Minibinder design against a Bacillales 4-hydroxybenzoyl-CoA thioesterase

One leucine stands out at the binding site on this 4-hydroxybenzoyl-CoA thioesterase: it lies on a target strand where a lysine and two phenylalanines of the 94-residue starting binder converge. All structures and outcomes here are computed, and none has been measured in the laboratory.

Target sequence: MVQNTVHLKVHWGDTDMAGIIYYPTYMKWFDIGMLTLVNEMGVSVLDLFHNEKIGLPLLDAGVTCRKPLLYNDDVRVVSRVTEVKNKTFRLEHEVYRGDELVANGHEVRGWVQFDDKGNLKAVPIPDDVRELFLQEKVLST

Starting binder: GDYIILEAKIYKGIMTLHKRDVFDSDDEDSFDDYDDEPEDASESFIEHEDGSVSMYRKIKRKGGFISSSELYLFMSKFYLRFQSLLFLYWRRRH

In silico complex, binder last:
Amino acid sequence: MVQNTVHLKVHWGDTDMAGIIYYPTYMKWFDIGMLTLVNEMGVSVLDLFHNEKIGLPLLDAGVTCRKPLLYNDDVRVVSRVTEVKNKTFRLEHEVYRGDELVANGHEVRGWVQFDDKGNLKAVPIPDDVRELFLQEKVLST
Amino acid sequence: GDYIILEAKIYKGIMTLHKRDVFDSDDEDSFDDYDDEPEDASESFIEHEDGSVSMYRKIKRKGGFISSSELYLFMSKFYLRFQSLLFLYWRRRH
Repeated sequence: MVQNTVHLKVHWGDTDMAGIIYYPTYMKWFDIGMLTLVNEMGVSVLDLFHNEKIGLPLLDAGVTCRKPLLYNDDVRVVSRVTEVKNKTFRLEHEVYRGDELVANGHEVRGWVQFDDKGNLKAVPIPDDVRELFLQEKVLST
Repeated sequence: GDYIILEAKIYKGIMTLHKRDVFDSDDEDSFDDYDDEPEDASESFIEHEDGSVSMYRKIKRKGGFISSSELYLFMSKFYLRFQSLLFLYWRRRH
């Protein structure tokens, strides 16, 4: 299944006054990793939201924050699709500083249509998108 | 499936977070409905015998869906309350 790597840096706004990462930042990075993977495989997230009225909300999540990062640390966020169901898909995320795993987790996201009234309904993942998720392919490294 | 459970824990310098449904179902259609406001929500803090601390938030909500922002805010609340335990652990290891 498809995998992507995002290269990020710990910015000053991601830290406390001692320059130690604000741990919820890892959740922000998982969101970036997921959305970047979808864009890189050829599915415009902007078009999904604005034109097709599709969101990718969380149905399940788990995060383990293992080690602190410091201001200006370079990290890789590796995001991999691990399961594709009819209306949901699962990702695993790993955050590295060099070879050191500092955080990891998973997300289950729904393919969810919203209407003008704000009602939400899970819908099947389109077949062309499903095929993109299932590719044995590493997008960006 | 009328409840969402959020759980966060700190043990020996490691922070974990999980979002779970009370109703365990493989039926993907079970999350058709979504309430914007929980009618009732509760939080509890537990200090365990092994030195870990946990926070739980139980939200009455049909559909099992949560936004990334809601999860981020829960994690932020827990982290801000207990971040000193993480920093003291890591300082003592140097």

That leucine is target Leu59. The binder's second strand pairs with target Ala61, Val63 and Cys65, while its helix covers target Tyr22, Tyr23, Pro24 and Met27. Each round applies swaps to the baseline, the best design so far, and only swaps that improve on it are kept.

Round 1. The binder is changed by F31M, Y34F and W90R, and a large impairment of binding is predicted. Binder loop position 31 lets go of target Leu59, Thr88 and Ala122, and position 34 of target Leu120. On the helix, the arginine keeps target Pro68 but loses Lys67. Lost aromatic packing may explain the drop.

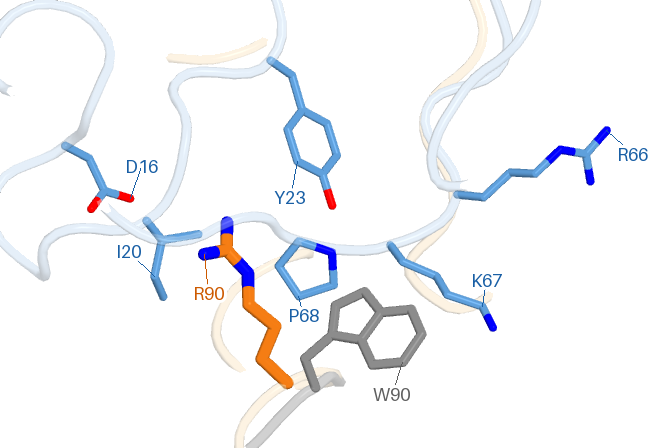
W90R near target Lys67 and Pro68, with the old side chain gray, the new one orange and target residues blue. Here and below, any dashes link polar atoms that lie close in one sampled model; some don't hold up in repeat predictions, and the text doesn't count them.

Round 2. If L17F and W90L are applied, binding is expected to fall sharply. Binder Phe17 keeps the backbone hydrogen bond to target Val63 and adds packing against Val63 and Cys65, while binder Leu90 loses target Lys67. Either swap could be responsible.

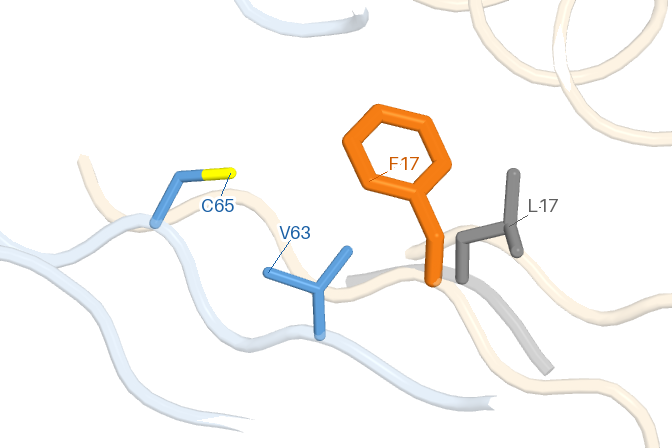
L17F beside target Val63 and Cys65.

Round 3. According to the prediction, K19W and W90V make the binder far worse at holding the target. The old lysine engages target Leu59 and Ala61, and the old tryptophan target Lys67 and Pro68. The variant cannot be placed reliably, so its contacts are unknown.

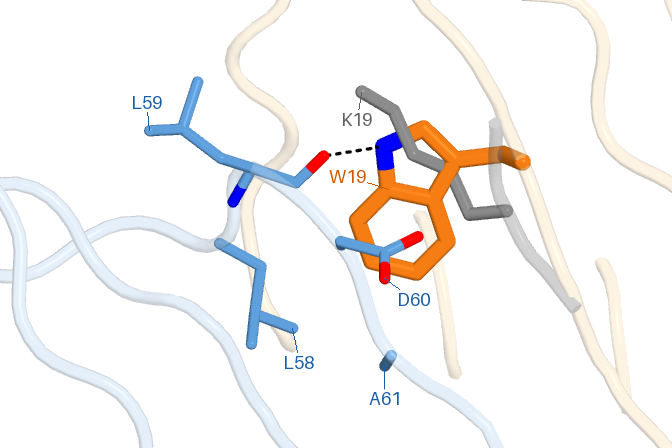
K19W beside target Leu58 to Ala61.

Round 4. The swap is L73K, and what follows is enhanced predicted binding. Neither side chain at this helix position touches the target steadily, so the contacts do not explain the gain. L73K enters the baseline.

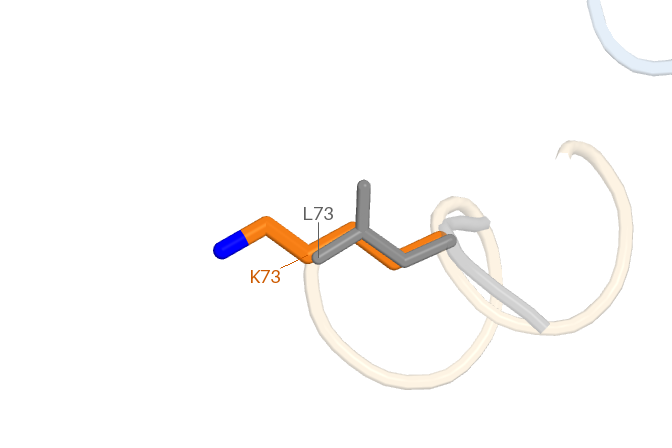
L73K, with no target residue near enough to draw.

Round 5. With I4V, K19Q and D21Y, modelled binding goes down steeply. Binder Tyr21 packs against target Leu58 and Leu59 and pairs with the Leu59 backbone, where the aspartate only grazes. Binder Gln19, however, loses the lysine's hydrogen bond and packing with that leucine, a possible cost. Position 4, on the first strand, stays off the interface.

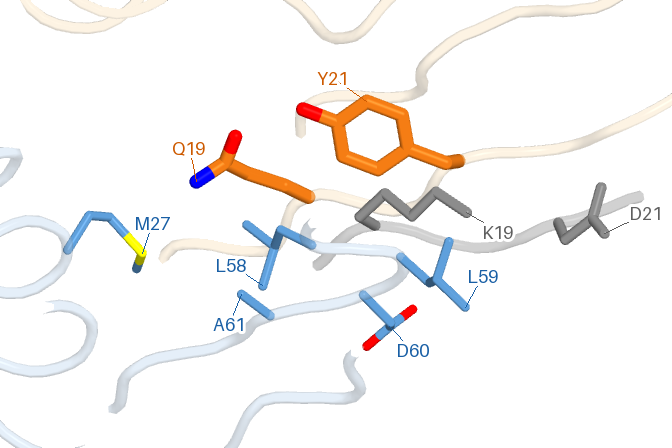
K19Q and D21Y near target Met27 and Leu58 to Ala61.

Round 6. K19Q and M55L leave the binder with a much poorer predicted hold. The glutamine hydrogen-bonds to target Asp60 and the Leu59 backbone but no longer packs on Leu59, and binder Ser68 loses its bond to target Asp31. Position 55, on the fourth strand, has no lasting target contact.

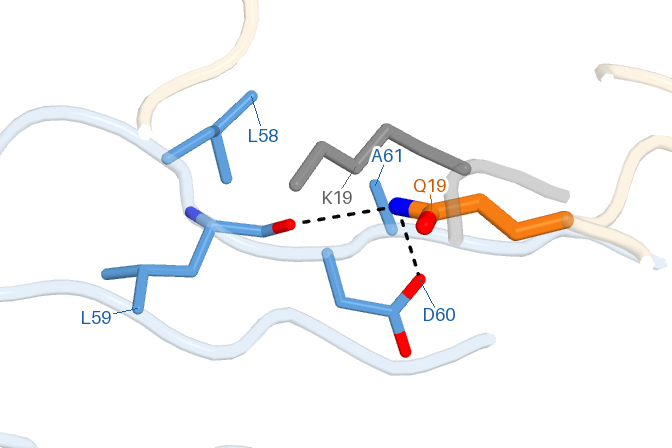
K19Q beside target Leu59 and Asp60.

Round 7. The binder takes M15V, S68V and L86M, and computed binding is severely impaired. In the baseline, binder Met15 and Leu86 rest on target Tyr23, and binder Ser68 hydrogen-bonds to target Asp31 and Arg109. Valine has no hydroxyl for such bonds, but without a dependable model of this complex the cause stays open.

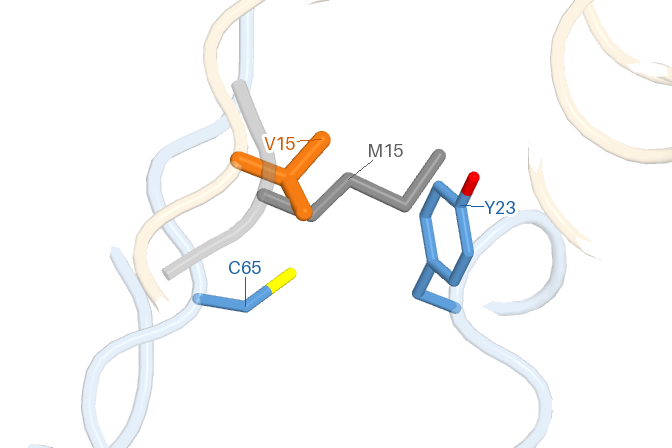
M15V beside target Tyr23 and Cys65.

Round 8. If F65W, L71M and L86F are applied, predicted binding drops a long way. The loop tryptophan and the helix methionine keep the old contacts and both add target Leu58, while binder Phe86 loses target Tyr23. Reaching more residues need not mean a better fit.

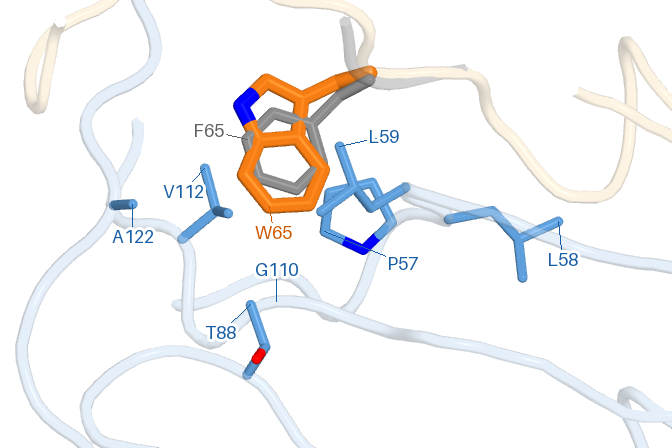
F65W among target Pro57, Leu58, Leu59, Gly110 and Val112.

Round 9. According to the prediction, K19R and D21I greatly loosen the binder's hold. The arginine keeps the lysine's contacts and adds target Asp60, and the isoleucine only brushes the target. The cost may lie elsewhere, as binder Ser68 loses its hydrogen bond to target Arg109.

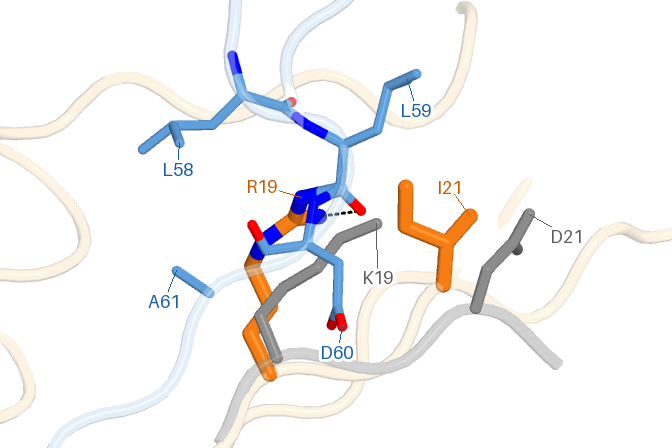
K19R and D21I beside target Leu58 to Ala61.

Round 10. The binder is changed by D21Y and L80N, and enhanced binding is predicted. The tyrosine lies against target Leu59, plausibly a better neighbor for leucine than a charged aspartate. On the helix, the asparagine keeps the packing on target Tyr22 and adds a hydrogen bond to it. Both swaps join the baseline, their separate shares unknown.

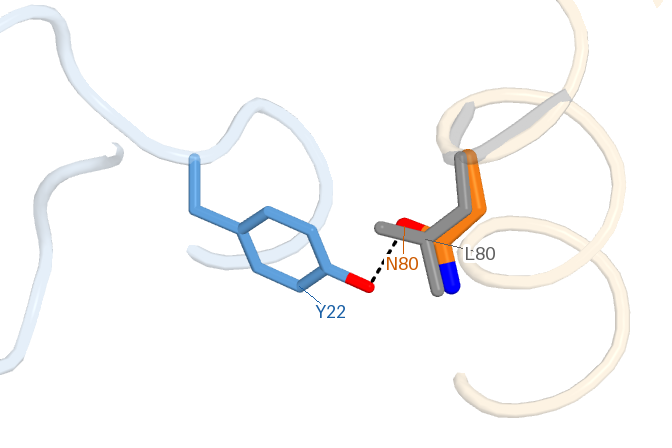
L80N beside target Tyr22.

Round 11. With K19Q and W90S, binding is expected to go down heavily. The serine gives up target Lys67 and Pro68, and the binder shifts, with Gln19 pairing to target Leu59 instead of Ala61. Binder Leu17 loses its backbone bond to target Val63, suggesting a strand that has slipped out of register.

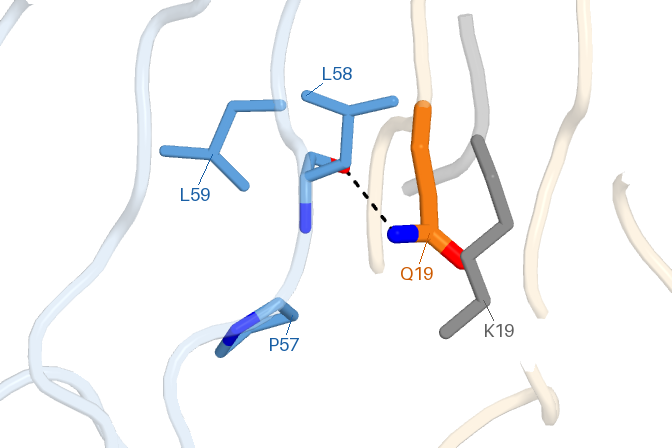
K19Q near target Pro57 to Leu59, with the old binder laid onto the new pose.

Round 12. K19Q, F23P and D36V leave the predicted hold about the same, so the baseline stands. Here the glutamine stays paired with target Ala61 and hydrogen-bonds to the backbone of Leu58 and Leu59. The two loop swaps make little or no target contact. Glutamine at 19 thus seems tolerable in some settings.

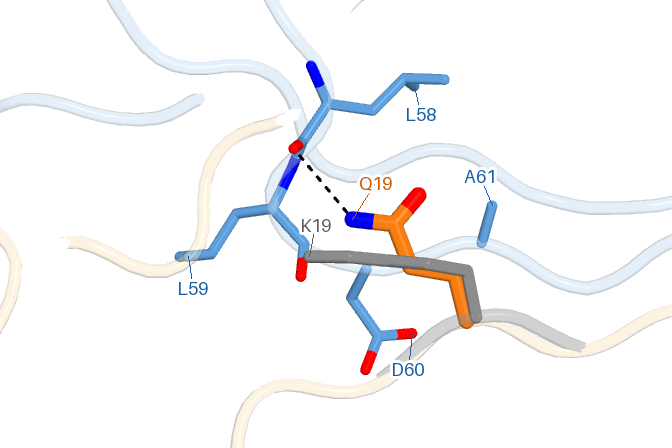
K19Q beside target Leu58 to Ala61.

Round 13. The swap is G64L, and a large loss of computed binding follows. The leucine packs on target Leu59, which the glycine hardly reaches, while neighboring binder Phe65 trades target Ala122 for Leu58. The loop may need glycine's small size or backbone freedom.

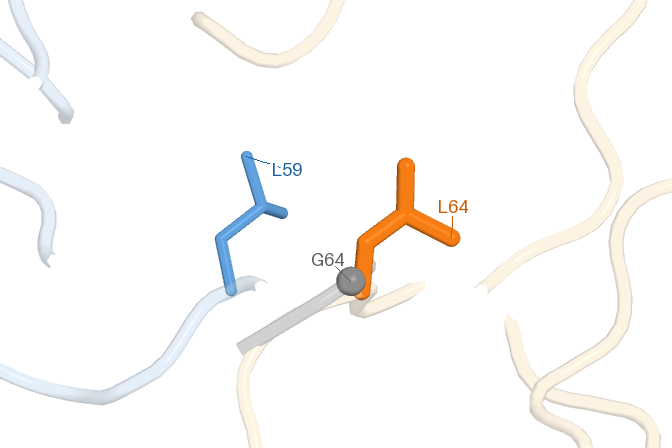
G64L beside target Leu59.

Round 14. If K19Q and S69E are applied, modelled binding falls far. The glutamine retains only the backbone bond to target Ala61, and helix position 69 has no steady partner before or after. The binder shifts and its Phe65 leaves target Leu59, Gly110 and Ala122, which may account for the fall.

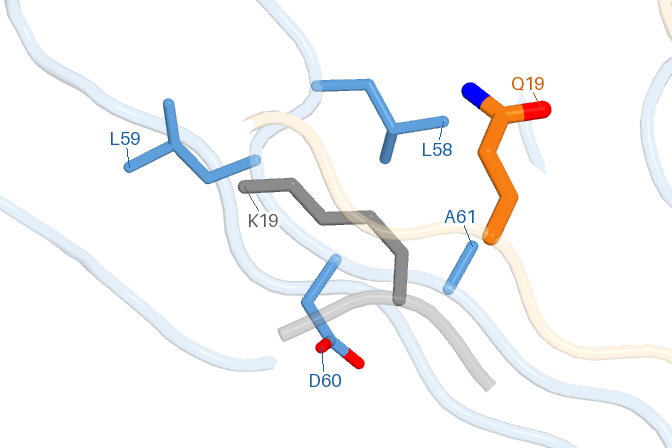
K19Q near target Leu59 and Ala61.

Round 15. According to the prediction, E7I, K19M and R57M make the binder better at holding the target. Binder Met19 stays paired with target Ala61 and exchanges the Leu59 contacts for packing on target Asp60, to which binder His18 now hydrogen-bonds. Strand positions 7 and 57 lie off the interface but could act through the fold. All three swaps enter the baseline, with no way to divide the credit.

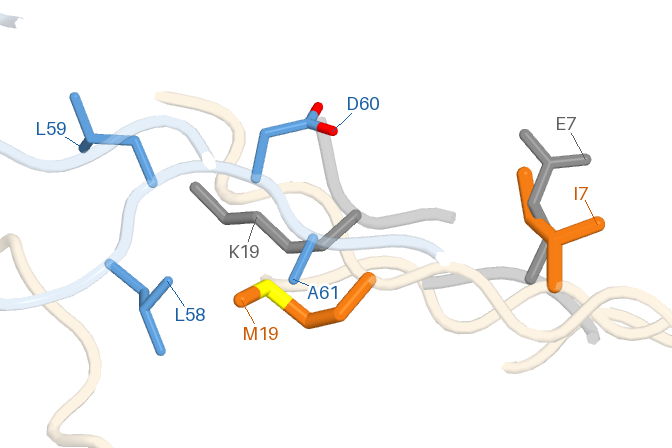
K19M and E7I, with target Leu58 to Ala61.

Round 16. The binder takes M19Y and N80S, and predicted binding is impaired. The tyrosine adds contacts with target Leu58 and Leu59, but binder Ile66 loses its backbone bond to that Leu58, perhaps through crowding. The serine still hydrogen-bonds to target Tyr22 but no longer packs there, and binder Ser76 loses its bond to the same residue.

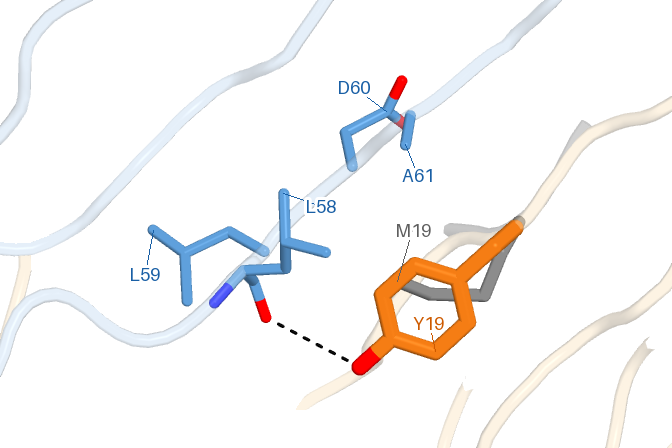
M19Y beside target Leu58 to Ala61.

Round 17. With M75Q, binding is expected to go down. This helix position keeps target Met27 but loses Pro24, and binder Ile66 again loses its backbone bond to target Leu58. A polar amide probably suits this nonpolar patch less well than methionine does.

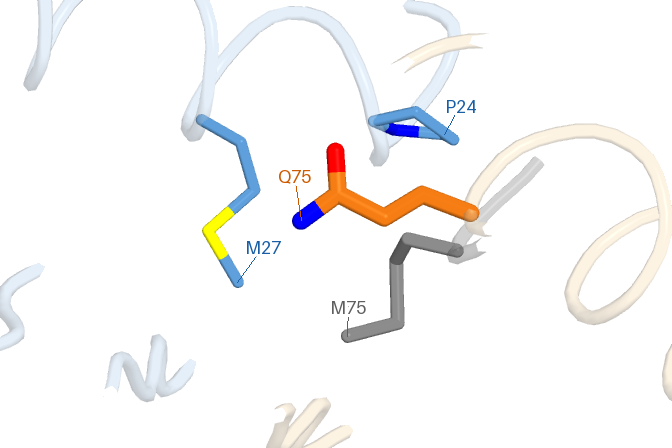
M75Q beside target Pro24 and Met27.

Round 18. M19K, R20Y and G63M make the predicted hold far worse. The lysine regains its bond to the target Leu59 backbone, and the loop methionine reaches target Leu120. However, the salt bridge from binder Arg20 to target Asp60 disappears, as does the pairing of binder Tyr21 with target Leu59. Those losses may outweigh the gains.

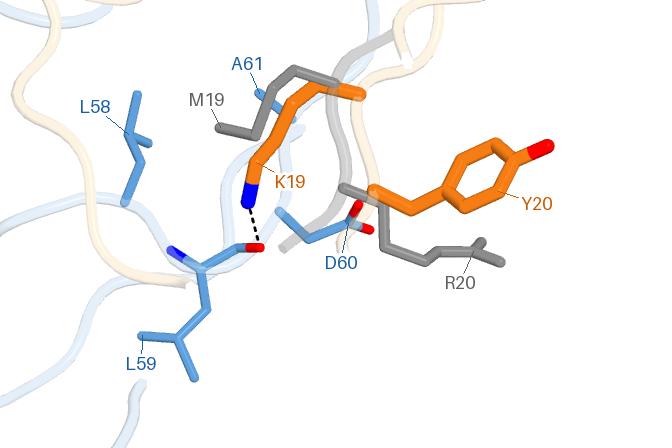
M19K and R20Y beside target Leu58 to Ala61.

The best design is the round 15 baseline, which carries E7I, K19M, D21Y, R57M, L73K and L80N. It is predicted to bind far better than the start, and its interface is modelled with confidence.

Final binder: GDYIILIAKIYKGIMTLHMRYVFDSDDEDSFDDYDDEPEDASESFIEHEDGSVSMYMKIKRKGGFISSSELYKFMSKFYNRFQSLLFLYWRRRH

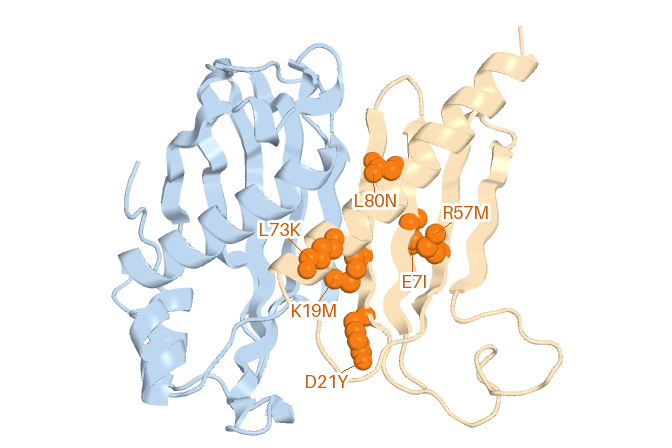
The final complex, with the target pale blue, the binder pale orange and side chains that differ from the start as orange spheres.

The predictions favor a binder strand held in register, with Met15, Leu17, Met19 and Tyr21 pairing to target Cys65, Val63, Ala61 and Leu59, respectively. The favored combination has a flexible nonpolar side chain at binder position 19, an aromatic ring at 21, and His18 and Arg20 as polar partners for target Asp60. In the binder loop, Phe65 covers target Pro57, Leu59, Val112 and Leu120, while binder Ile66 bonds to the backbone of target Leu58.

On the helix, they favor hydrophobic packing from binder Leu71, Tyr72, Met75 and Tyr79 over target Tyr23, Pro24 and Met27. Small polar side chains supply the hydrogen bonds: binder Ser68 to target Asp31 and Arg109, and binder Ser76 and Asn80 to target Tyr22. Lysine is preferred to leucine at binder position 73, despite making no steady contact.

The clearest swaps to avoid are G64L and M75Q, each unfavorable by itself. Larger aromatics at binder positions 17, 19 and 65, and every replacement of binder Trp90, also fare poorly in the predictions, though all are tried only alongside other swaps.